# Side-chain edits in a minibinder against Hfq

The target was the RNA-binding protein Hfq from Bacillota.

Target sequence: MNKQTMNIQDTFLNQLRKDNIPVTVYLVNGFQIRGVIRAFDNFTIVVESEGKQMMVYKHAISTFTPQKAVSLHPSAQTGGDERRDVPPTDASRS

Starting binder sequence: SNDDNDKNYVYVIKEVKIYPFRSKKSGKRSVLAMAEIYRVKKEYAGDPKAEEFVVTMFFNIELESEDVTPEETYKLVIKRTEEAIKEILN

A model of the two together, with the target as the first chain:
């Protein structure tokens, strides 16, 4: 259940984390962090950059950009799957 | 687990850098804080060679007024960093 509203930001972040897609995180003061998202919650994102983990609070983030396109639909959840035992990206989530 | 970390480790704020700026969104004085967090087993507390890196934290603090001093800002950054360490331990 739920709520009927899915948090698009969490879906996007979860896809970036699962696919190991590198991102550039732009901080509110202009700093940049480049790395891969390893975890996140409602308030923070953990980015691994050059083997070090950086915990970045979302209030410190101006924007972030992936290095390649990311699907915002949970199609990987069910698209073409021949078996459906695995919950797609959700809690699995990992 | 978090419980194990609490019992056996001391968490150390190794370095704090504070970058003042004025937020374009709110117009308020703000700081971007960077804090490096290490931990060390309690039996080796005080030995820098026994410290191990945990995480570098980045967070933004909007200051309550134009009158907040640099010393007050530093204390606020330390307080927020300590609160964040408790969240890691949970």
């Amino acid at each position: 259940m739920n709520k009927q509203t899915m948090n698009i930001q969490d879906t996007f972040l979860n896809q970036l984390r699962k696919d190991n897609i590198p991102v550039t995180v732009y901080l509110v003061n202009g700093f940049q962090i480049r790395g891969v998202i390893r975890a996140f919650d409602n308030f923070t994102i953990v980015v691994e950059s050059e083997g070090k983990q950086m915990m970045v609070y979302k209030h410190a983030i101006s924007t972030f950009t992936p290095q390649k396109a990311v699907s915002l639909h949970p199609s990987a959840q069910t698209g073409g799957d021949e078996r459906r035992d695995v919950p797609p990206t959700d809690a699995s989530r990992s | 687990s978090n419980d194990d970390n609490d019992k056996n480790y001391v968490y150390v704020i190794k370095e704090v850098k504070i970058y003042p700026f004025r937020s374009k969104k709110s117009g308020k004085r703000s700081v971007l804080a960077m804090a490096e967090i290490y931990r060390v087993k309690k039996e080796y507390a005080g030995d820098p060679k026994a410290e191990e890196f945990v995480v570098t934290m980045f967070f933004n603090i909007e200051l309550e007024s134009e009158d907040v001093t640099p010393e007050e800002t530093y204390k606020l950054v330390i307080k927020r960093t300590e609160e964040a360490i408790k969240e890691i331990l949970n």

All structures and binding outcomes described here were predicted by computer, and none was measured.

## Candidate 1: L32S

Leu32, on the binder's third strand, rested against the target's Leu27, Asn29 and Phe31. With L32S, the modelled interface deteriorated sharply. No reliable binding mode emerged, probably because the small, polar serine could not cover the nonpolar surface that leucine had shielded.

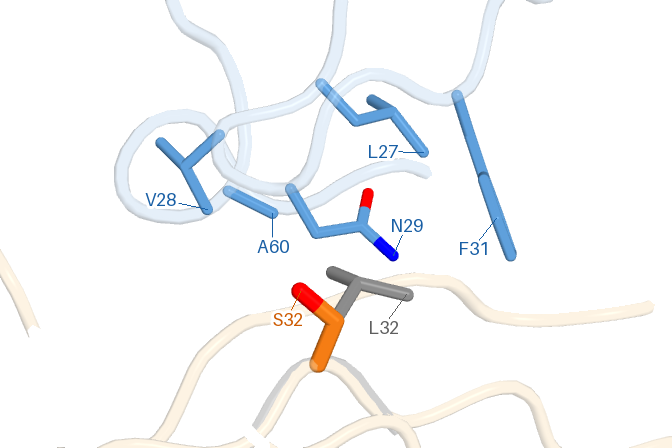
L32S overlaid on the earlier pose by target Leu27, Asn29 and Phe31, with the old side chain gray, the new one orange and target residues blue. The close-ups each come from a single predicted structure, whose polar contacts are dashed; only those that persist from model to model count as bonds in the text.

## Candidate 2: N60A

N60A shortened Asn60, a residue on the binder's fourth strand that touched target Val28, His59 and Ala60. The candidate was predicted to bind more tightly and became the best design so far. The new alanine gave up Val28, still touched the target's Ala60, and hydrogen-bonded through its backbone to target His59. A smaller side chain may have let the main chain settle more favorably.

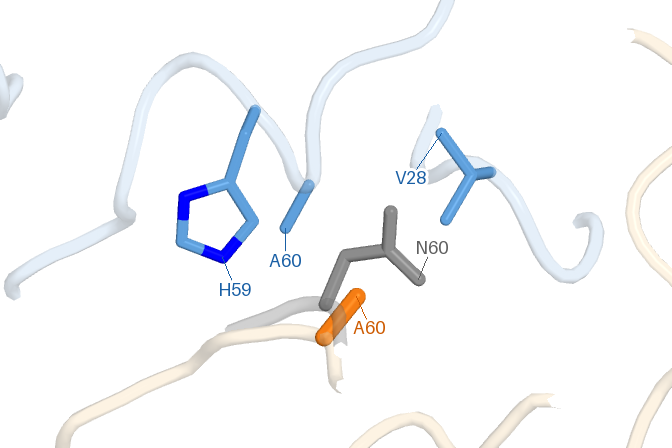
N60A beside target Val28, His59 and Ala60.

## Candidate 3: F21L and V55S

F21L altered the second-strand ring that met target Val28 and Asn29, while V55S replaced a fourth-strand valine lying along target Gln53, Met54 and Met55. Together they brought a large predicted loss, and the binder could not be placed with confidence. Both edits removed nonpolar surface, a plausible cause, but neither was tested alone.

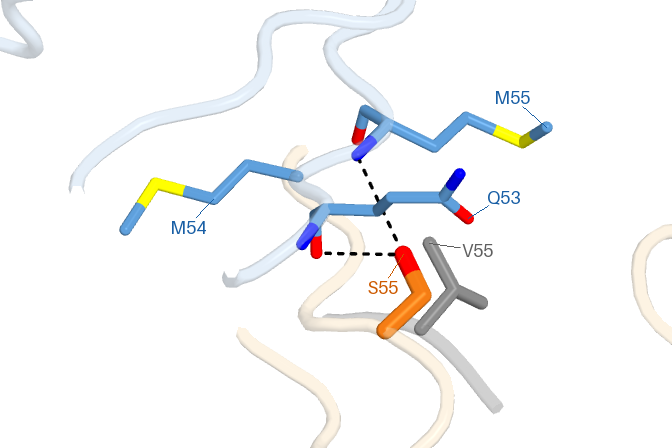
V55S beside target Gln53, Met54 and Met55.

## Candidate 4: F58E

Binder Phe58 set its ring among target Leu27, Ile33, Met54 and Val56, while its backbone hydrogen-bonded to that of target Met55 and Tyr57, as neighboring strands do in a sheet. The F58E candidate was predicted to bind far more weakly. It had no dependable docked structure, most likely because a carboxylate is costly to strip of water and bury among hydrophobic groups.

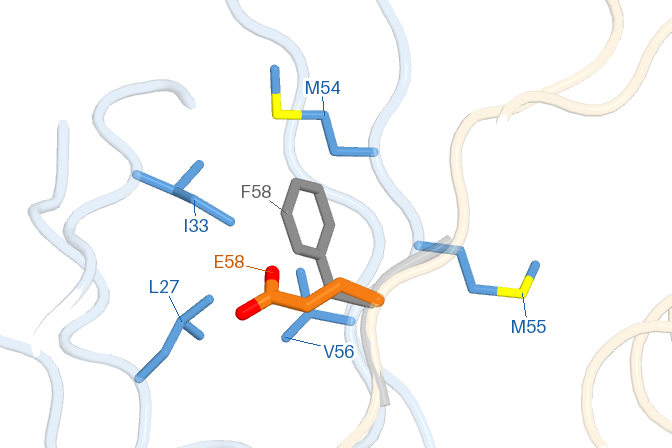
F58E overlaid on the earlier pose, among target Leu27, Ile33, Met54 and Val56.

## Candidate 5: M57Y

M57Y put an aromatic ring in place of binder Met57, which leaned on target Met55. The modelled interface deteriorated. The new tyrosine still reached Met55, but Ala84, on the binder's second helix, lost touch with the target's Tyr57. The rigid ring may have disturbed nearby packing that a flexible methionine allowed.

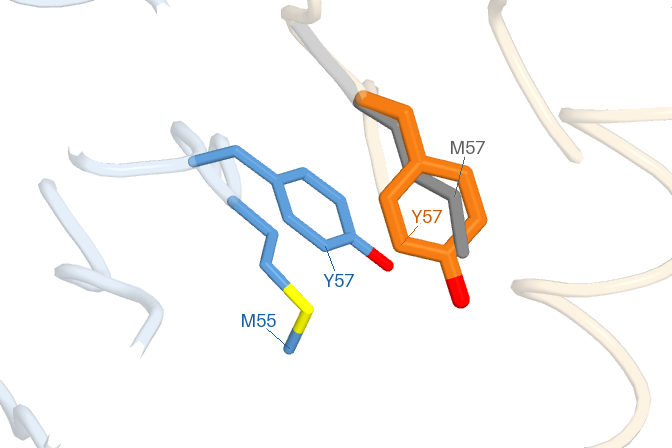
The binder's M57Y edit beside the target's Met55 and Tyr57.

## Candidate 6: F21Y

F21Y added a hydroxyl to binder Phe21, which lay against the target loop residues Val28 and Asn29. Predicted binding was essentially unchanged, and the edit was not kept. Tyrosine met the same residues, suggesting that the ring made the contact and the hydroxyl added little.

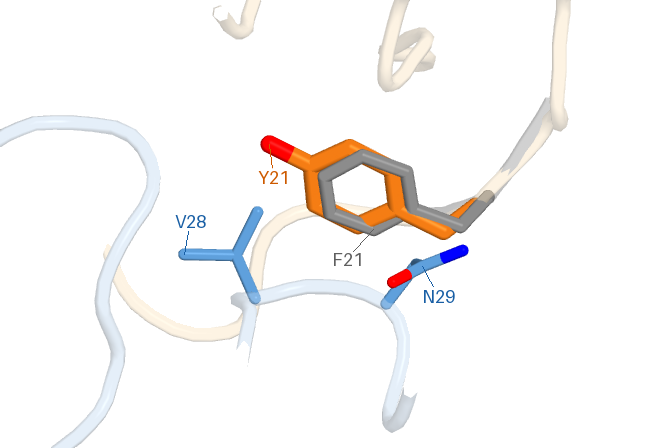
F21Y next to target Val28 and Asn29.

## Candidate 7: F58I

F58I placed a smaller, branched hydrophobic residue where binder Phe58 touched target Leu27, Ile33, Met54 and Val56. The modelled interface improved, and F58I joined N60A in the best design so far.

Ile58 retained Met54, Val56 and the backbone hydrogen bonds but no longer reached Leu27 or Ile33. Binder Met34 took over from Leu32 against target Phe31, binder Thr56 gained contact with target Met54, and binder Ala84 drew away from target Tyr57. Isoleucine favors strand conformations, and its compact shape may have let the surrounding surfaces fit together better.

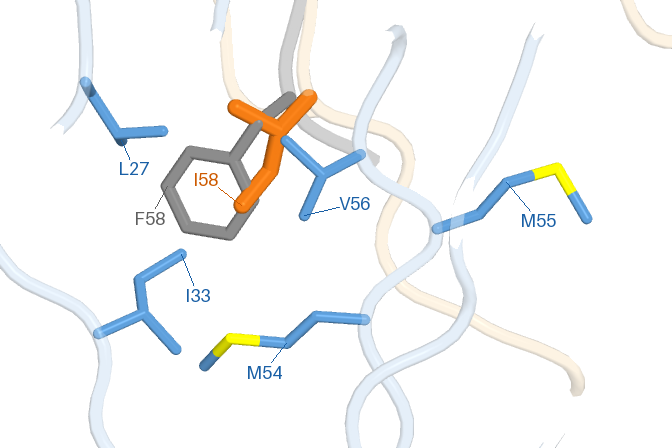
F58I among target Leu27, Ile33, Met54 and Val56.

## Candidate 8: I58K

I58K introduced a positive charge where binder Ile58 nestled against target Met54 and Val56. The predicted loss was large, leaving no credible bound arrangement. Since glutamate had fared similarly, the likely problem was burying a charge of either sign in this hydrophobic patch.

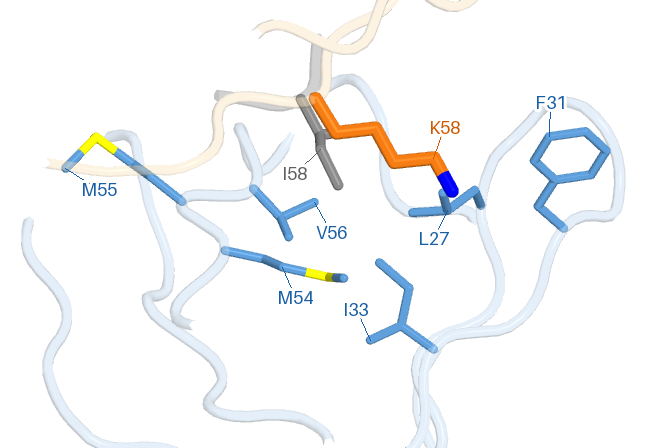
I58K overlaid on the earlier pose, near target Leu27, Ile33, Met54 and Val56.

## Candidate 9: Y19F

Tyr19, on the binder's second strand, touched target Phe31, and Y19F removed its hydroxyl. The modelled interface held steady, so tyrosine stayed. Phenylalanine made the same contact, which implied that the aromatic ring was sufficient here.

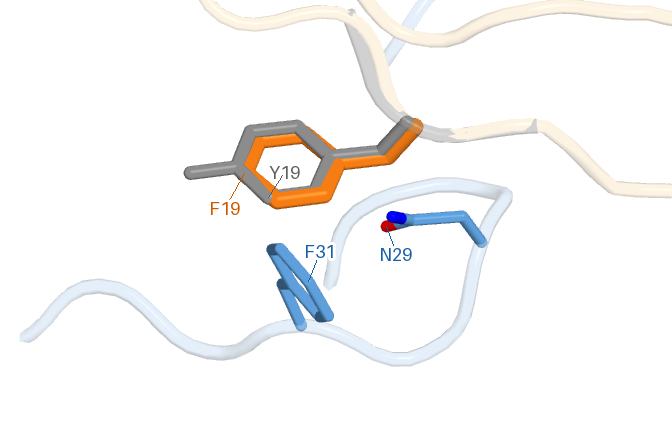
Y19F near target Asn29 and Phe31.

## Candidate 10: E15K and L89F

E15K reversed a charge in a binder loop, and L89F enlarged a residue on the second helix. Neither Glu15 nor Leu89 had any persistent contact with the target. The pair gave a predicted gain, and both were carried forward alongside N60A and F58I.

Lys15 and Phe89 made no lasting contact either, so the contacts did not explain the result. An effect on the binder's fold or overall charge was possible, but neither edit could be credited separately.

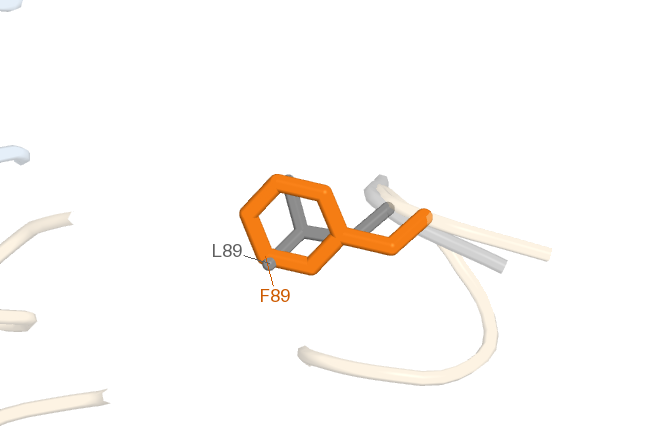
L89F, with no target residue near enough to be drawn.

## Candidate 11: L32S and E36D

L32S was now paired with E36D on the third strand. Binder Leu32 touched target Leu27 and Asn29, and binder Glu36 formed a salt bridge with target Lys52. The candidate was predicted to bind more weakly.

Ser32 touched and hydrogen-bonded to Asn29 but let go of Leu27, which binder Ile58 now reached. The shorter Asp36 lost the salt bridge, so either edit could have contributed. The decline was milder than with L32S in the starting design, perhaps because the edits kept since then supported the interface.

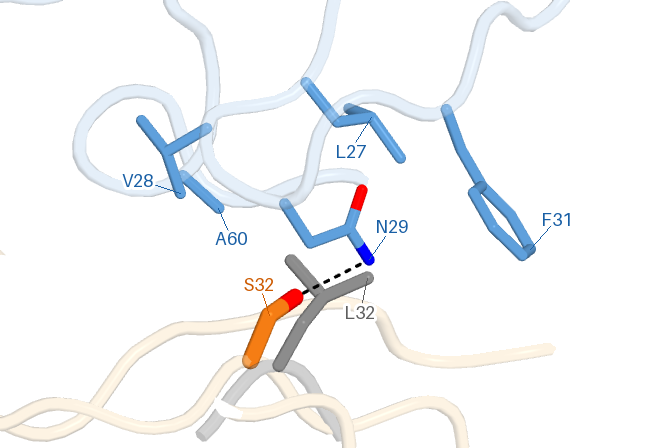
L32S beside target Leu27, Asn29 and Phe31.

## Candidate 12: M57L and F59Y

M57L and F59Y were conservative edits on the fourth strand, where binder Met57 now only grazed target Met55 and binder Phe59 lay against target Tyr57. Predicted binding stayed about level, and neither was adopted. Leu57 made fuller contact with Met55, and Tyr59 kept its aromatic partner. Similar side chains seemed to serve equally well, at least in combination.

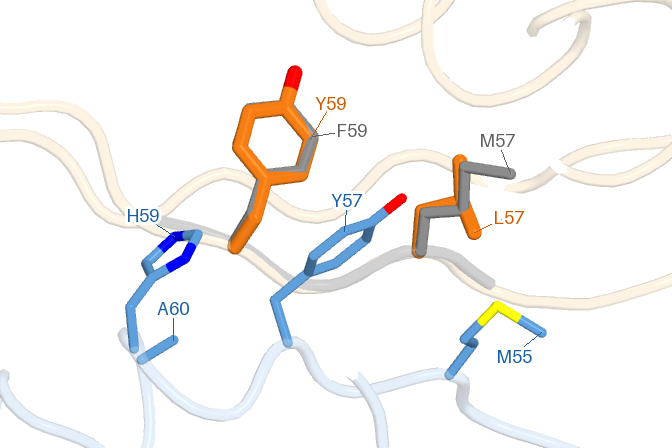
M57L and F59Y near target Met55, Tyr57, His59 and Ala60.

## Candidate 13: T56L

Binder Thr56 touched target Met54 and formed main-chain hydrogen bonds with target Gln53 and Met55. T56L produced neither a clear predicted gain nor a loss, and threonine remained. Leucine preserved all these interactions, consistent with a position that worked mainly through its backbone.

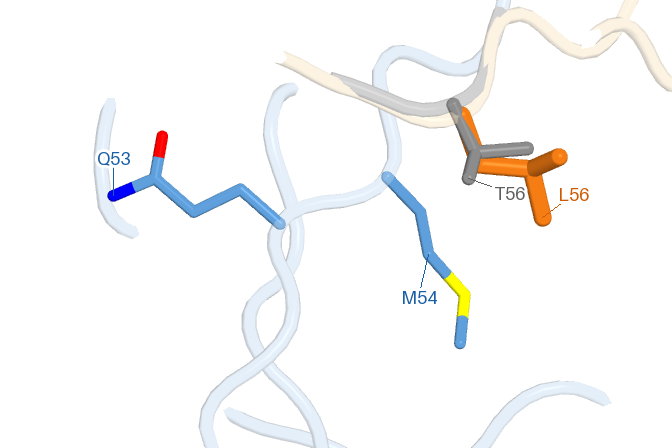
T56L alongside target Gln53 and Met54.

## Candidate 14: F21W and F53I

F21W enlarged the binder ring facing target Val28 and Asn29, and F53I removed the one resting on target Lys52. The modelled interface fared much as before, and the pair was set aside. Trp21 kept the loop contacts, whereas Ile53 had no stable partner. The Phe53 contact may have been dispensable, unless the edits offset each other.

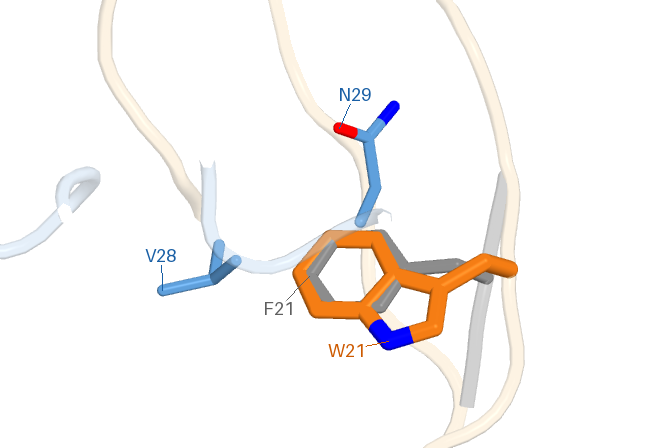
F21W next to target Val28 and Asn29.

## Candidate 15: M34D

M34D replaced the third-strand methionine that had lain against target Phe31 since F58I was adopted. A predicted loss followed. Asp34 made no sustained contact with the target, presumably because a short, charged side chain could not cover an aromatic ring as the long, nonpolar methionine had.

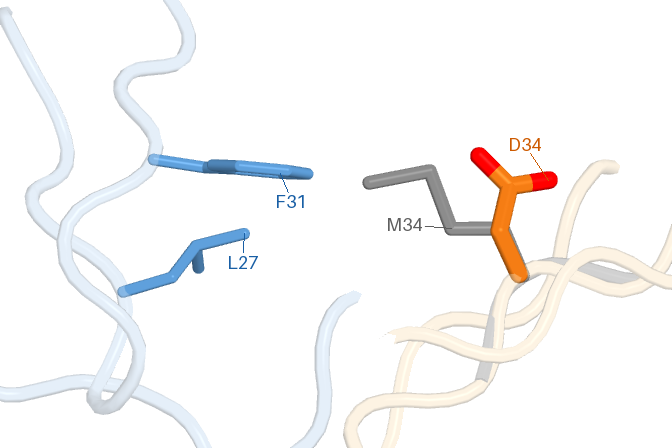
M34D near target Leu27 and Phe31.

## Candidate 16: A84E

Binder Ala84 only brushed target Tyr57, and A84E gave it a longer, acidic side chain. Predicted binding hardly moved, so alanine was retained. Glu84 both leaned on the tyrosine and hydrogen-bonded to it, but the cost of immobilizing and partly dehydrating a glutamate may have cancelled the benefit.

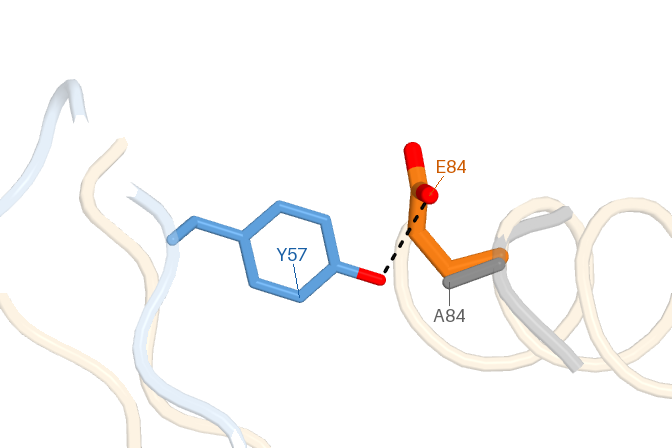
A84E beside target Tyr57.

## Candidate 17: E36R and A60R

E36R and A60R placed arginine at two binder sites. Glu36 had paired with target Lys52, while the binder's Ala60 had touched target Ala60 and made a backbone hydrogen bond to target His59. The modelled interface deteriorated.

Arg36 now held a positive charge close to Lys52. Arg60 kept the alanine's interactions, added packing against target Val28 and His59, and hydrogen-bonded to the His59 backbone. Charge repulsion was a likely cause, although bulk at position 60 could also have hurt, given that alanine had outperformed asparagine there.

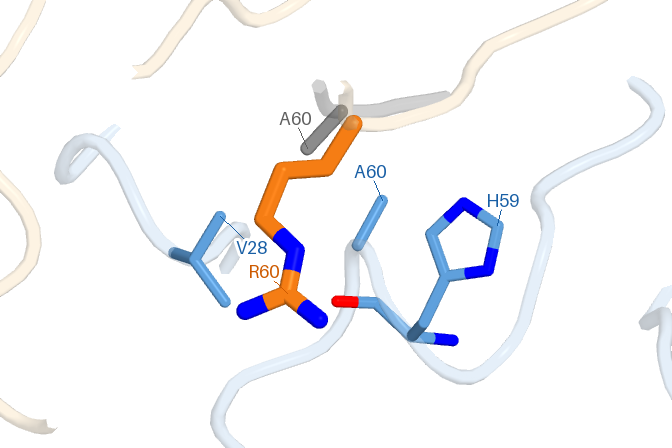
The binder's A60R edit beside target Val28, His59 and Ala60.

## Candidate 18: F21Y

F21Y was tried again, now with F58I, E15K and L89F present and binder Phe21 still against target Val28 and Asn29. Once more the prediction showed no appreciable change, and phenylalanine stayed. Tyrosine preserved both contacts, so the hydroxyl appeared neutral in either background.

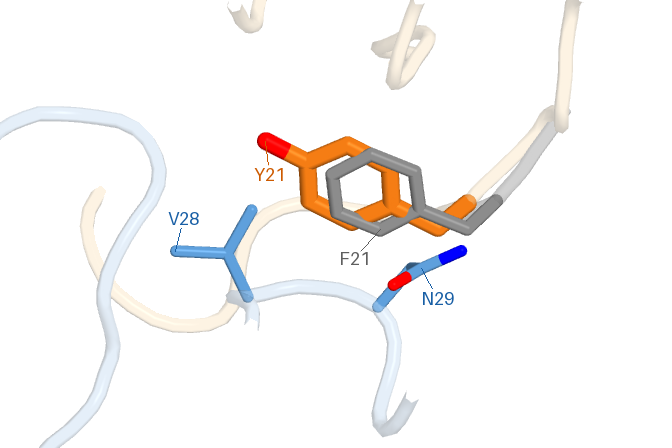
F21Y facing target Val28 and Asn29.

## Candidate 19: L32K

L32K put lysine where binder Leu32 met target Leu27 and Asn29. The candidate was predicted to bind much more weakly, and its position on the target was left uncertain. Taken with the serine variants, this suggested that the site needed nonpolar character, which a long side chain with a charged tip could not adequately supply.

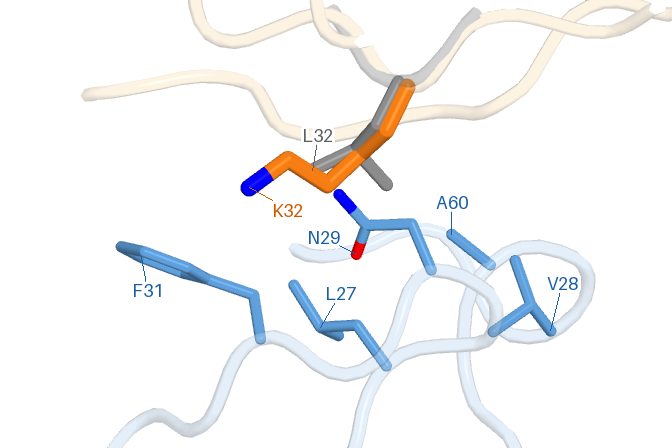
L32K overlaid on the earlier pose, by target Leu27, Asn29 and Phe31.

## The final design

The best design overall was candidate 10, carrying E15K, F58I, N60A and L89F. Its interface was modelled with confidence, and it was predicted to bind far more tightly than the starting design.

Final binder sequence: SNDDNDKNYVYVIKKVKIYPFRSKKSGKRSVLAMAEIYRVKKEYAGDPKAEEFVVTMIFAIELESEDVTPEETYKLVIKRTEEAIKEIFN

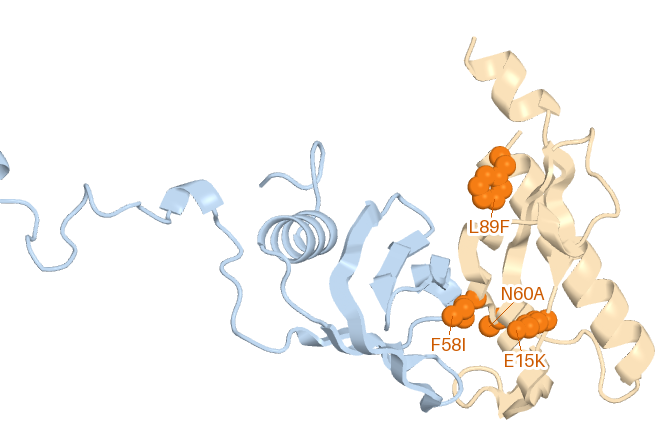
The final complex, with the target pale blue, the binder pale orange and the side chains that differ from the start as orange spheres.

## What Hfq wants from a binder

The predictions favored a binder strand that paired, through the backbone of positions 56 and 58, with target Gln53, Met55 and Tyr57, surrounded by hydrophobic side chains. The clearest preferences were for isoleucine at binder position 58 against target Met54 and Val56, leucine at 32 against target Leu27 and Asn29, and methionine at 34 against target Phe31. At binder position 60, the small alanine was preferred to asparagine.

Binder Val55, along the target strand, and Glu36, opposite target Lys52, also seemed worth keeping, although the evidence came only from paired edits. Binder positions 19, 21 and 59 accepted the alternative aromatic rings tried, and Lys15 with Phe89 helped for reasons the contacts did not reveal.

The predictions disfavored charge at binder position 58, serine or lysine at 32, aspartate at 34, tyrosine at 57 and, less certainly, a positive charge facing target Lys52. Extra hydrogen bonds did not by themselves ensure a predicted gain, and well-fitted nonpolar side chains around the paired strands appeared to matter more.